# Design review: a helical minibinder against acylphosphatase

Target, an acylphosphatase from the PVC group of bacteria: MSAETTHLQARFHGRVQGVGFRFYTIQLARGYAVSGFVRNEADGTVWLEAEGEEAEVKRFLGALREGMSAFIRQCDETYGCREPQFSGFNLG

Starting binder, 66 residues: SEEEEEEIAEIRAEIEAMLEELEERAREDPDVAEGVRELRSLMRRSPEDLPELKSARAILRFALRQ

Modelled complex:
Amino acid sequence: MSAETTHLQARFHGRVQGVGFRFYTIQLARGYAVSGFVRNEADGTVWLEAEGEEAEVKRFLGALREGMSAFIRQCDETYGCREPQFSGFNLG
Amino acid sequence: SEEEEEEIAEIRAEIEAMLEELEERAREDPDVAEGVRELRSLMRRSPEDLPELKSARAILRFALRQ
């Protein structure tokens, strides 16, 4: 896709709020060429959207899951392609 | 136990020192400020929960190495 990038949408279930998950995600993202955001959801989950080159986005998600593995019970992830929409990586 | 209470105190002191070290970054970076706030809240909410304290320590160590 000429003007498109990989777009990850992920929802994390478990003891994922109030434990530094979002902070870790933001710090981790600085080491990857990804843009997006992470936020707490009212249902107790953490929502993540990230875009970038496919391999980079997959490596980022893998590192995040590994670093927070003690707290994640389940991760629901969906990959797509679209034109880039994010600048930087922020709290959502 | 007495051994467990000492470990909790040591980890808590280490976390407090790292949070204080991050205060300069927090003044200039709202995302760091929010992270510091969340982890200070964890320290109040779960003052003696070893698994949570150990995780907070690991996250802070990672952040300070950035």
């Amino acid at each position: 896709m000429s003007a498109e990038t990989t777009h990850l949408q992920a929802r994390f279930h478990g003891r994922v709020q109030g434990v530094g998950f979002r902070f870790y995600t933001i710090q981790l993202a600085r080491g990857y060429a990804v843009s997006g955001f992470v936020r707490n959801e009212a249902d107790g989950t953490v929502w993540l959207e990230a875009e970038g080159e496919e391999a980079e986005v997959k490596r980022f998600l893998g590192a995040l899951r590994e670093g927070m593995s003690a707290f994640i019970r389940q991760c629901d992830e969906t990959y797509g392609c679209r034109e880039p929409q994010f600048s930087g990586f922020n709290l959502g | 136990s007495e051994e467990e209470e000492e470990e909790i105190a040591e980890i808590r002191a280490e976390i407090e020192a790292m949070l204080e070290e991050l205060e300069e970054r927090a003044r200039e970076d709202p995302d760091v400020a929010e992270g510091v706030r969340e982890l200070r809240s964890l320290m109040r909410r779960s003052p003696e929960d070893l698994p949570e304290l150990k995780s907070a320590r690991a996250i802070l160590r990672f952040a300070l190495r950035q």

The target site comprised a loop running from Arg15 to Gly20, the following helix bearing Arg22, Phe23, Tyr24 and Gln27, and nearby Met68, Phe71 and Leu91. The binder met it mainly with its second and third helices. All structures and binding outcomes here were computed, not measured.

Each candidate was made from the best design so far and compared with it. Changes always refer to binder residues.

## The rim near target Arg15 and Arg30

Once p.Glu52Gln and p.Ala63Lys were made, the predicted interaction was weakened. Binder Glu52's salt bridge to target Arg15 became a hydrogen bond, while the new lysine kept alanine's contacts with target Phe23 and Gln27 but brought a positive charge near Arg30. Either electrostatic cost could have been responsible.

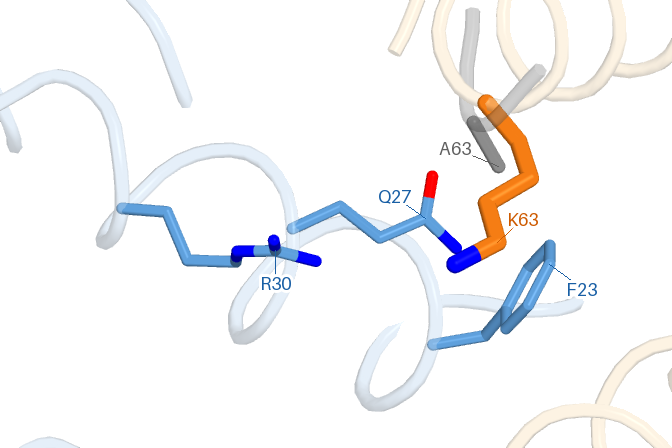
The p.Ala63Lys change, with the old side chain in gray, the new one in orange, and target Phe23, Gln27 and Arg30 in blue. In every panel, a dashed line is a polar contact in that particular model; some don't hold up in repeat predictions, and the text doesn't count them.

The effect of p.Arg25Asn and p.Leu42Val on predicted binding was favorable, and both were carried forward. Binder Arg25 had sat near the like-charged target Arg30, whereas asparagine made no lasting contact. Valine kept leucine's contact with target Val19 and added Phe71, and binder Leu22 settled against target Phe23. Less repulsion and better packing were both plausible causes, but neither change was tried alone.

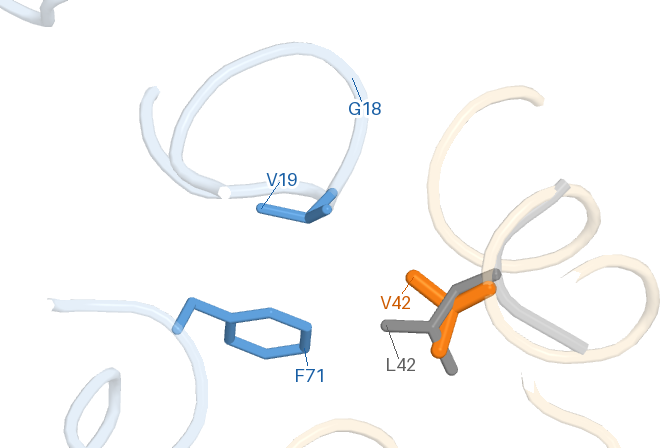
The p.Leu42Val change beside target Gly18, Val19 and Phe71, with the old binder superimposed on the new pose.

My read of the prediction for p.Ser46Tyr was a probable gain in affinity, and the change was kept. In this binder loop, serine had hydrogen-bonded to target Arg15, which tyrosine only grazed, so local contacts did not explain the gain. It may have been indirect: binder Glu34 gained contact with target Leu91, and binder Glu38 a hydrogen bond to the backbone of target Gly18, although some packing on target Val19 was lost.

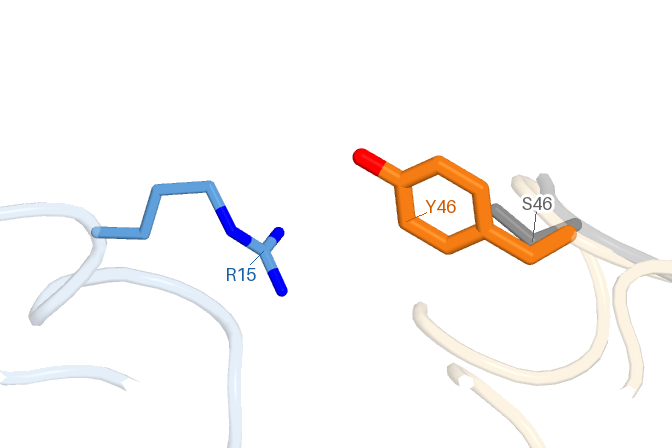
The p.Ser46Tyr change beside target Arg15, with the old binder superimposed on the new pose.

## The third helix's contact face and the scaffold behind it

Carrying p.Ser55Ala and p.Ile59Thr, the candidate was predicted to be weaker than the best design so far. Alanine preserved serine's contact with target Phe71. Binder Ile59 had nestled among target Gly20, Phe23, Tyr24 and Met68, but threonine reached only Tyr24. The smaller, more polar side chain probably filled that hydrophobic patch poorly.

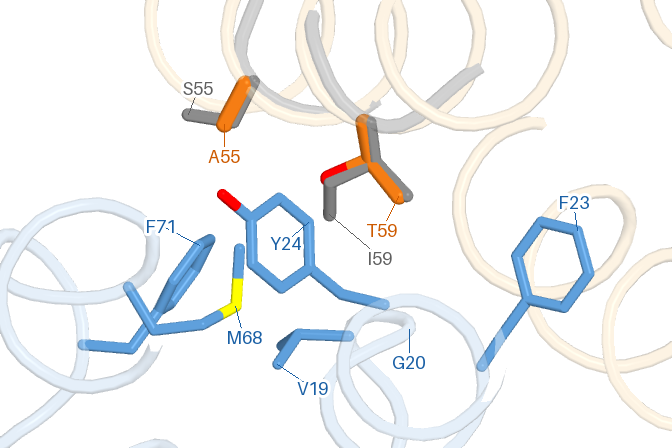
The p.Ile59Thr and p.Ser55Ala changes among target Val19, Gly20, Phe23, Tyr24, Met68 and Phe71.

If tested, p.Ile8Val was expected to come out level with the best design so far, and it was not kept. Neither side chain at this first-helix position made steady contact with the target.

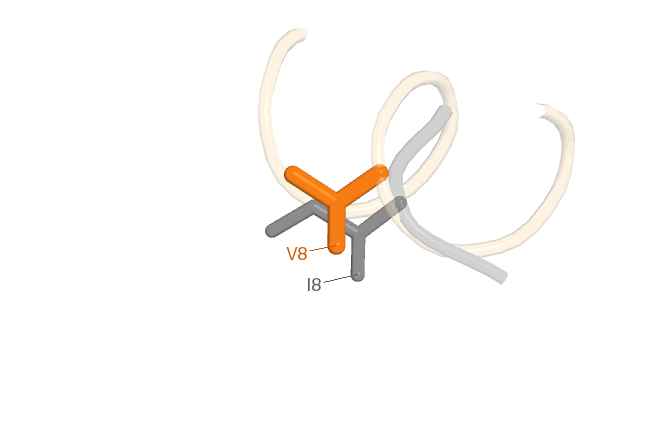
The p.Ile8Val change, with no target residue near enough to be drawn.

With p.Glu52Ala and p.Ile59Thr, the candidate was predicted to bind far worse. Alanine touched target Phe71 but gave up the Arg15 salt bridge, and threonine lost target Gly20 and Met68. This further loss involving binder Thr59 added to the suspicion that the position needed a larger hydrophobic residue.

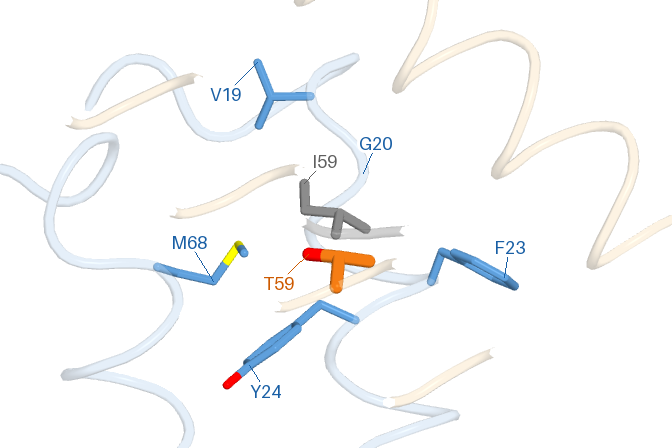
The p.Ile59Thr change among target Val19, Gly20, Phe23, Tyr24 and Met68.

Once p.Ser55Met was made, the modelled interaction was essentially preserved, and serine stayed. Both residues rested against target Phe71, suggesting that there was room for a longer side chain but little to gain from it.

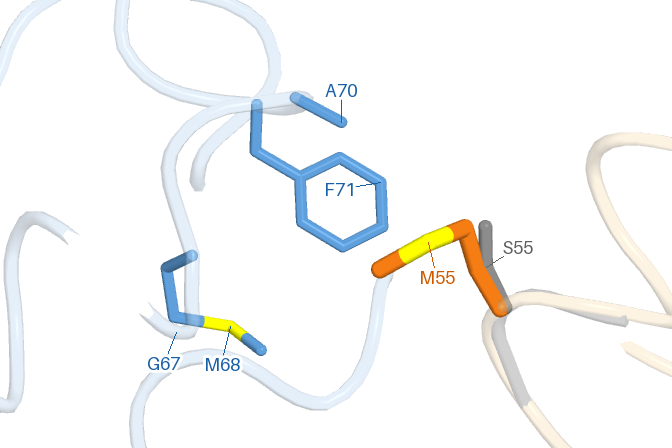
The p.Ser55Met change beside target Gly67, Met68, Ala70 and Phe71.

The computed effect of p.Glu52Ala and p.Phe62Val was neutral, and neither was adopted. Valine retained phenylalanine's contacts with target Tyr24, Gln27 and Leu28, so the aromatic ring seemed dispensable. The salt bridge to target Arg15 vanished again, now with no net penalty. Unless valine compensated for it, this pointed to p.Ile59Thr as the main liability in the earlier pairing with p.Glu52Ala.

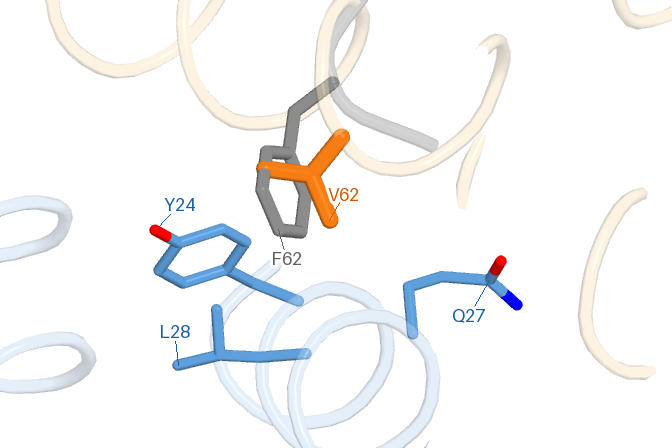
The p.Phe62Val change against target Tyr24, Gln27 and Leu28.

## The second helix along the target's Gly18 loop and C-terminal strand

I read the prediction for p.Ile11Thr and p.Asp31Ile as no real difference, and both were set aside. Binder position 11 had no steady target contact either way. Isoleucine at 31 lay against target Ile26 and Leu91 as aspartate had, but lacked its hydrogen bond to the Leu91 backbone. Hydrophobic contact may have offset that loss.

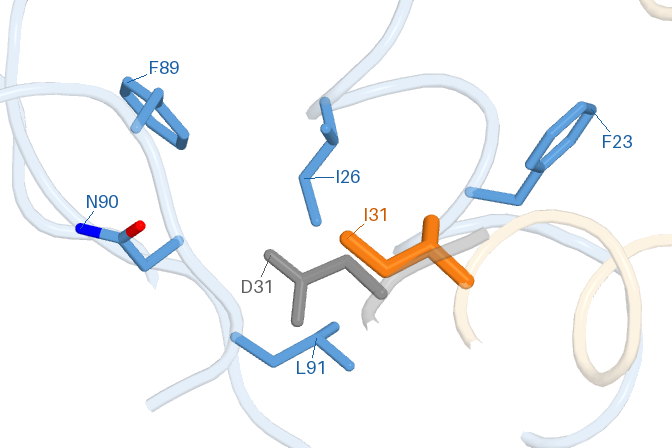
The p.Asp31Ile change near target Phe23, Ile26, Phe89, Asn90 and Leu91.

Carrying p.Gly35Arg and p.Glu38Met, the candidate was predicted to be a far weaker binder. Binder Glu38 had hydrogen-bonded to the backbone of target Gly18 and Gly20 and formed a salt bridge with Arg22, a role methionine could not fill. Binder Gly35 had just brushed target Phe23, where arginine may have been too bulky. The complex could not be modelled reliably, so these explanations rested on the old contacts alone.

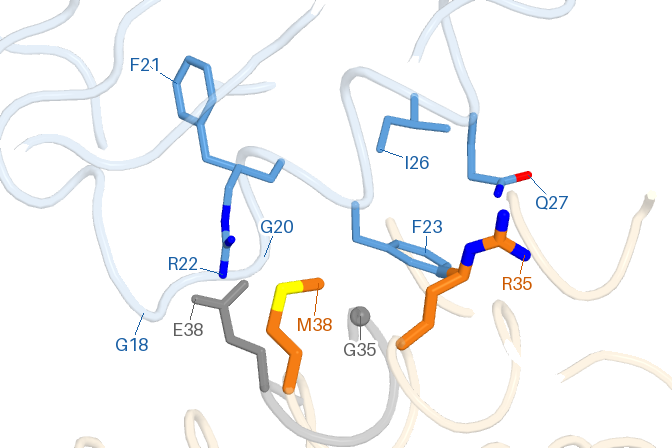
The p.Glu38Met and p.Gly35Arg changes near target Gly18, Gly20, Arg22 and Phe23.

In a test, p.Glu38Leu with p.Glu52Gln was expected to fall far behind the best design so far. Leucine made no lasting target contact, and binder Glu34 also lost its salt bridge to target Arg22. Glutamine still hydrogen-bonded to target Arg15. Since removing the charge at binder position 52 had once been tolerated, the missing carboxylate at 38 was the likelier cause.

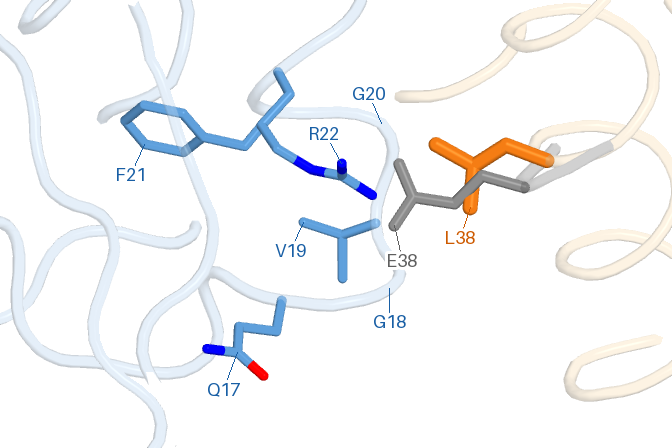
The p.Glu38Leu change beside the target segment from Gln17 to Arg22.

With p.Asp31Trp and p.Glu38Gln, the candidate bound far worse in the prediction. Tryptophan added contact with target Asn90 but lost the bond to the Leu91 backbone. Glutamine kept the hydrogen bond to target Gly20 while losing Gly18 and the Arg22 salt bridge. Its similar size to glutamate suggested that charge mattered, though tryptophan may have shared the blame.

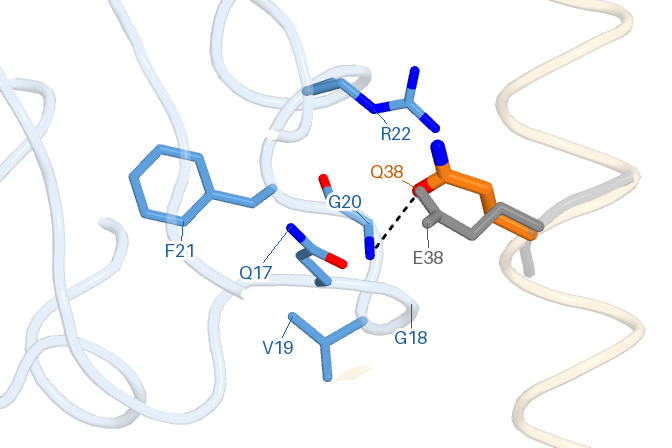
The p.Glu38Gln change near target Gly18, Val19, Gly20 and Arg22.

Once p.Asp31Tyr was made on its own, the predicted interaction was undermined. Tyrosine touched target Ile26, Asn90 and Leu91, and hydrogen-bonded to Asn90 in place of the Leu91 backbone. Isoleucine had lost that backbone bond without evident cost, so aromatic bulk seemed the better explanation.

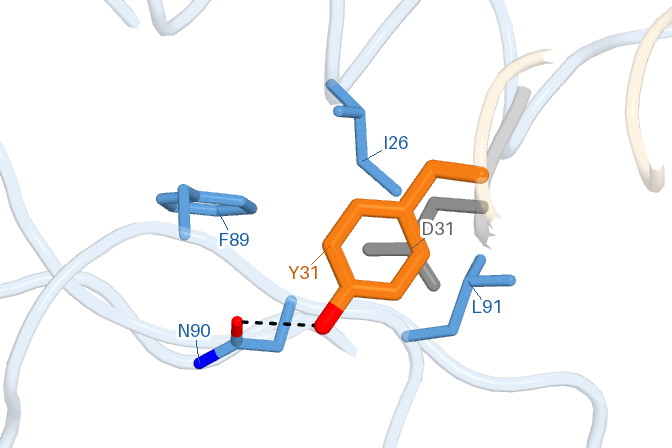
The p.Asp31Tyr change beside target Ile26, Phe89, Asn90 and Leu91.

The effect of p.Gly35Met and p.Glu38Asp on computed binding was strongly detrimental. Methionine lay against target Phe23, while binder Leu22 lost contact with that ring and binder Asp31 and Glu34 stopped packing against target Leu91. Aspartate still met the target loop and bonded to Gly20, but lacked the Gly18 hydrogen bond and the Arg22 salt bridge. Crowding and a shorter reach may both have contributed.

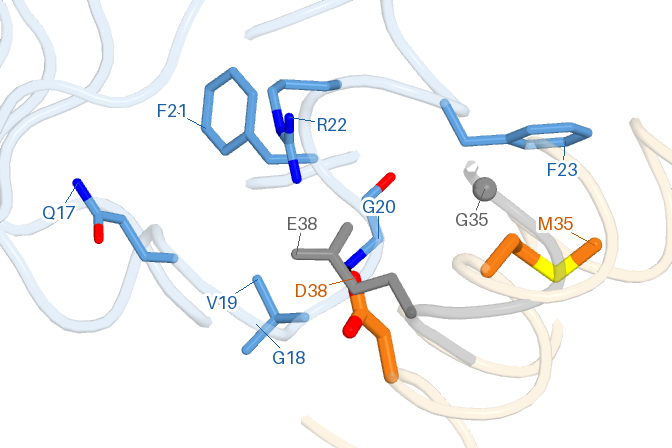
The p.Glu38Asp and p.Gly35Met changes along the target segment from Gln17 to Phe23.

My read on p.Glu38Asp with p.Tyr46His was a loss in predicted affinity. This time aspartate held the salt bridge to target Arg22 but lost the loop's backbone, while histidine gave up tyrosine's slight contact with target Arg15. One methylene shorter than glutamate, aspartate apparently could reach the loop or the arginine, but not both.

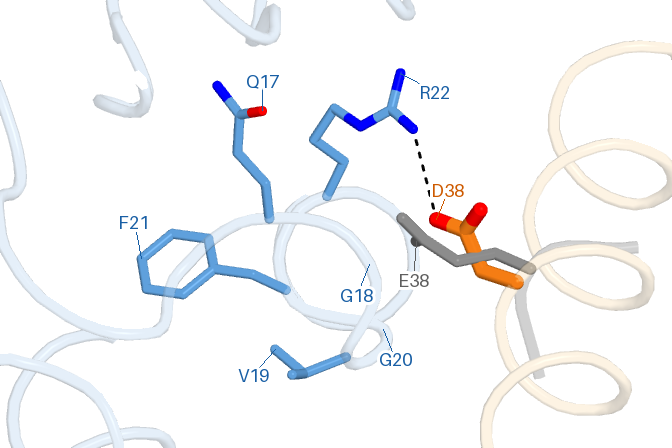
The p.Glu38Asp change near target Gly18, Val19, Gly20 and Arg22.

Carrying p.Glu38Ile and p.Leu39Ala, the binder was expected to be far weaker than the best design so far. No reliable bound arrangement emerged. Isoleucine could not supply glutamate's polar bonds, and alanine removed most of a side chain that had rested on target Phe23, but their contributions could not be separated.

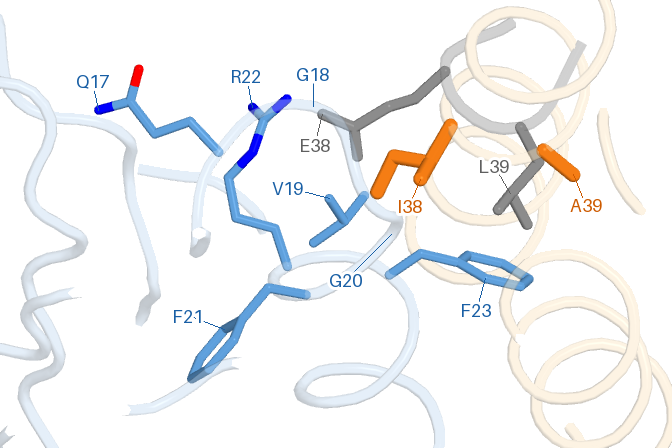
The p.Glu38Ile and p.Leu39Ala changes beside target Gln17 to Phe23, with the candidate superimposed on the earlier design's pose.

## The whole interface

The best design overall carried p.Arg25Asn, p.Leu42Val and p.Ser46Tyr, and was predicted to bind far better than the start, with a confidently modelled interface.

Final binder: SEEEEEEIAEIRAEIEAMLEELEENAREDPDVAEGVRELRSVMRRYPEDLPELKSARAILRFALRQ

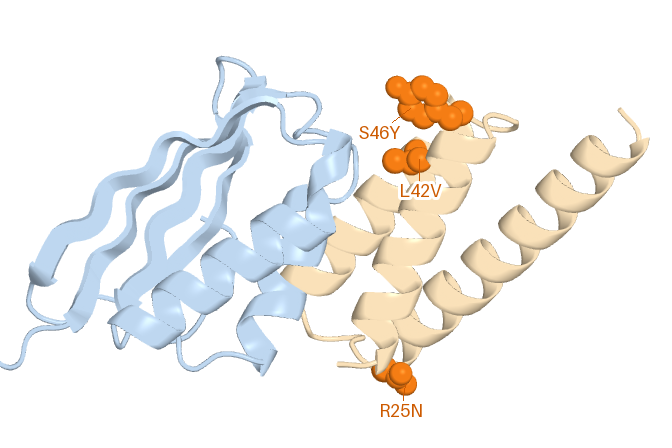
The final complex, with the target in pale blue, the binder in pale orange and the side chains that differ from the start as orange spheres.

The predictions favored glutamate at binder position 38, with the charge and length to join the backbone of target Gly18 and Gly20 to Arg22. They also favored hydrophobic isoleucine at 59, against target Phe23, Tyr24 and Met68. Every candidate that replaced either fared worse, although each carried another change too. Binder Leu22, Val32, Leu39 and Ala63 completed the nonpolar surface around target Phe23, and binder Glu34 also paired with target Arg22.

At the binder's edges, the predictions favored neutral Asn25 together with Val42, and tyrosine at 46, while positions 52, 55 and 62 tolerated some variation. They argued against aromatic residues at 31 and, less certainly, against long side chains at 35 and positive charge near target Arg30.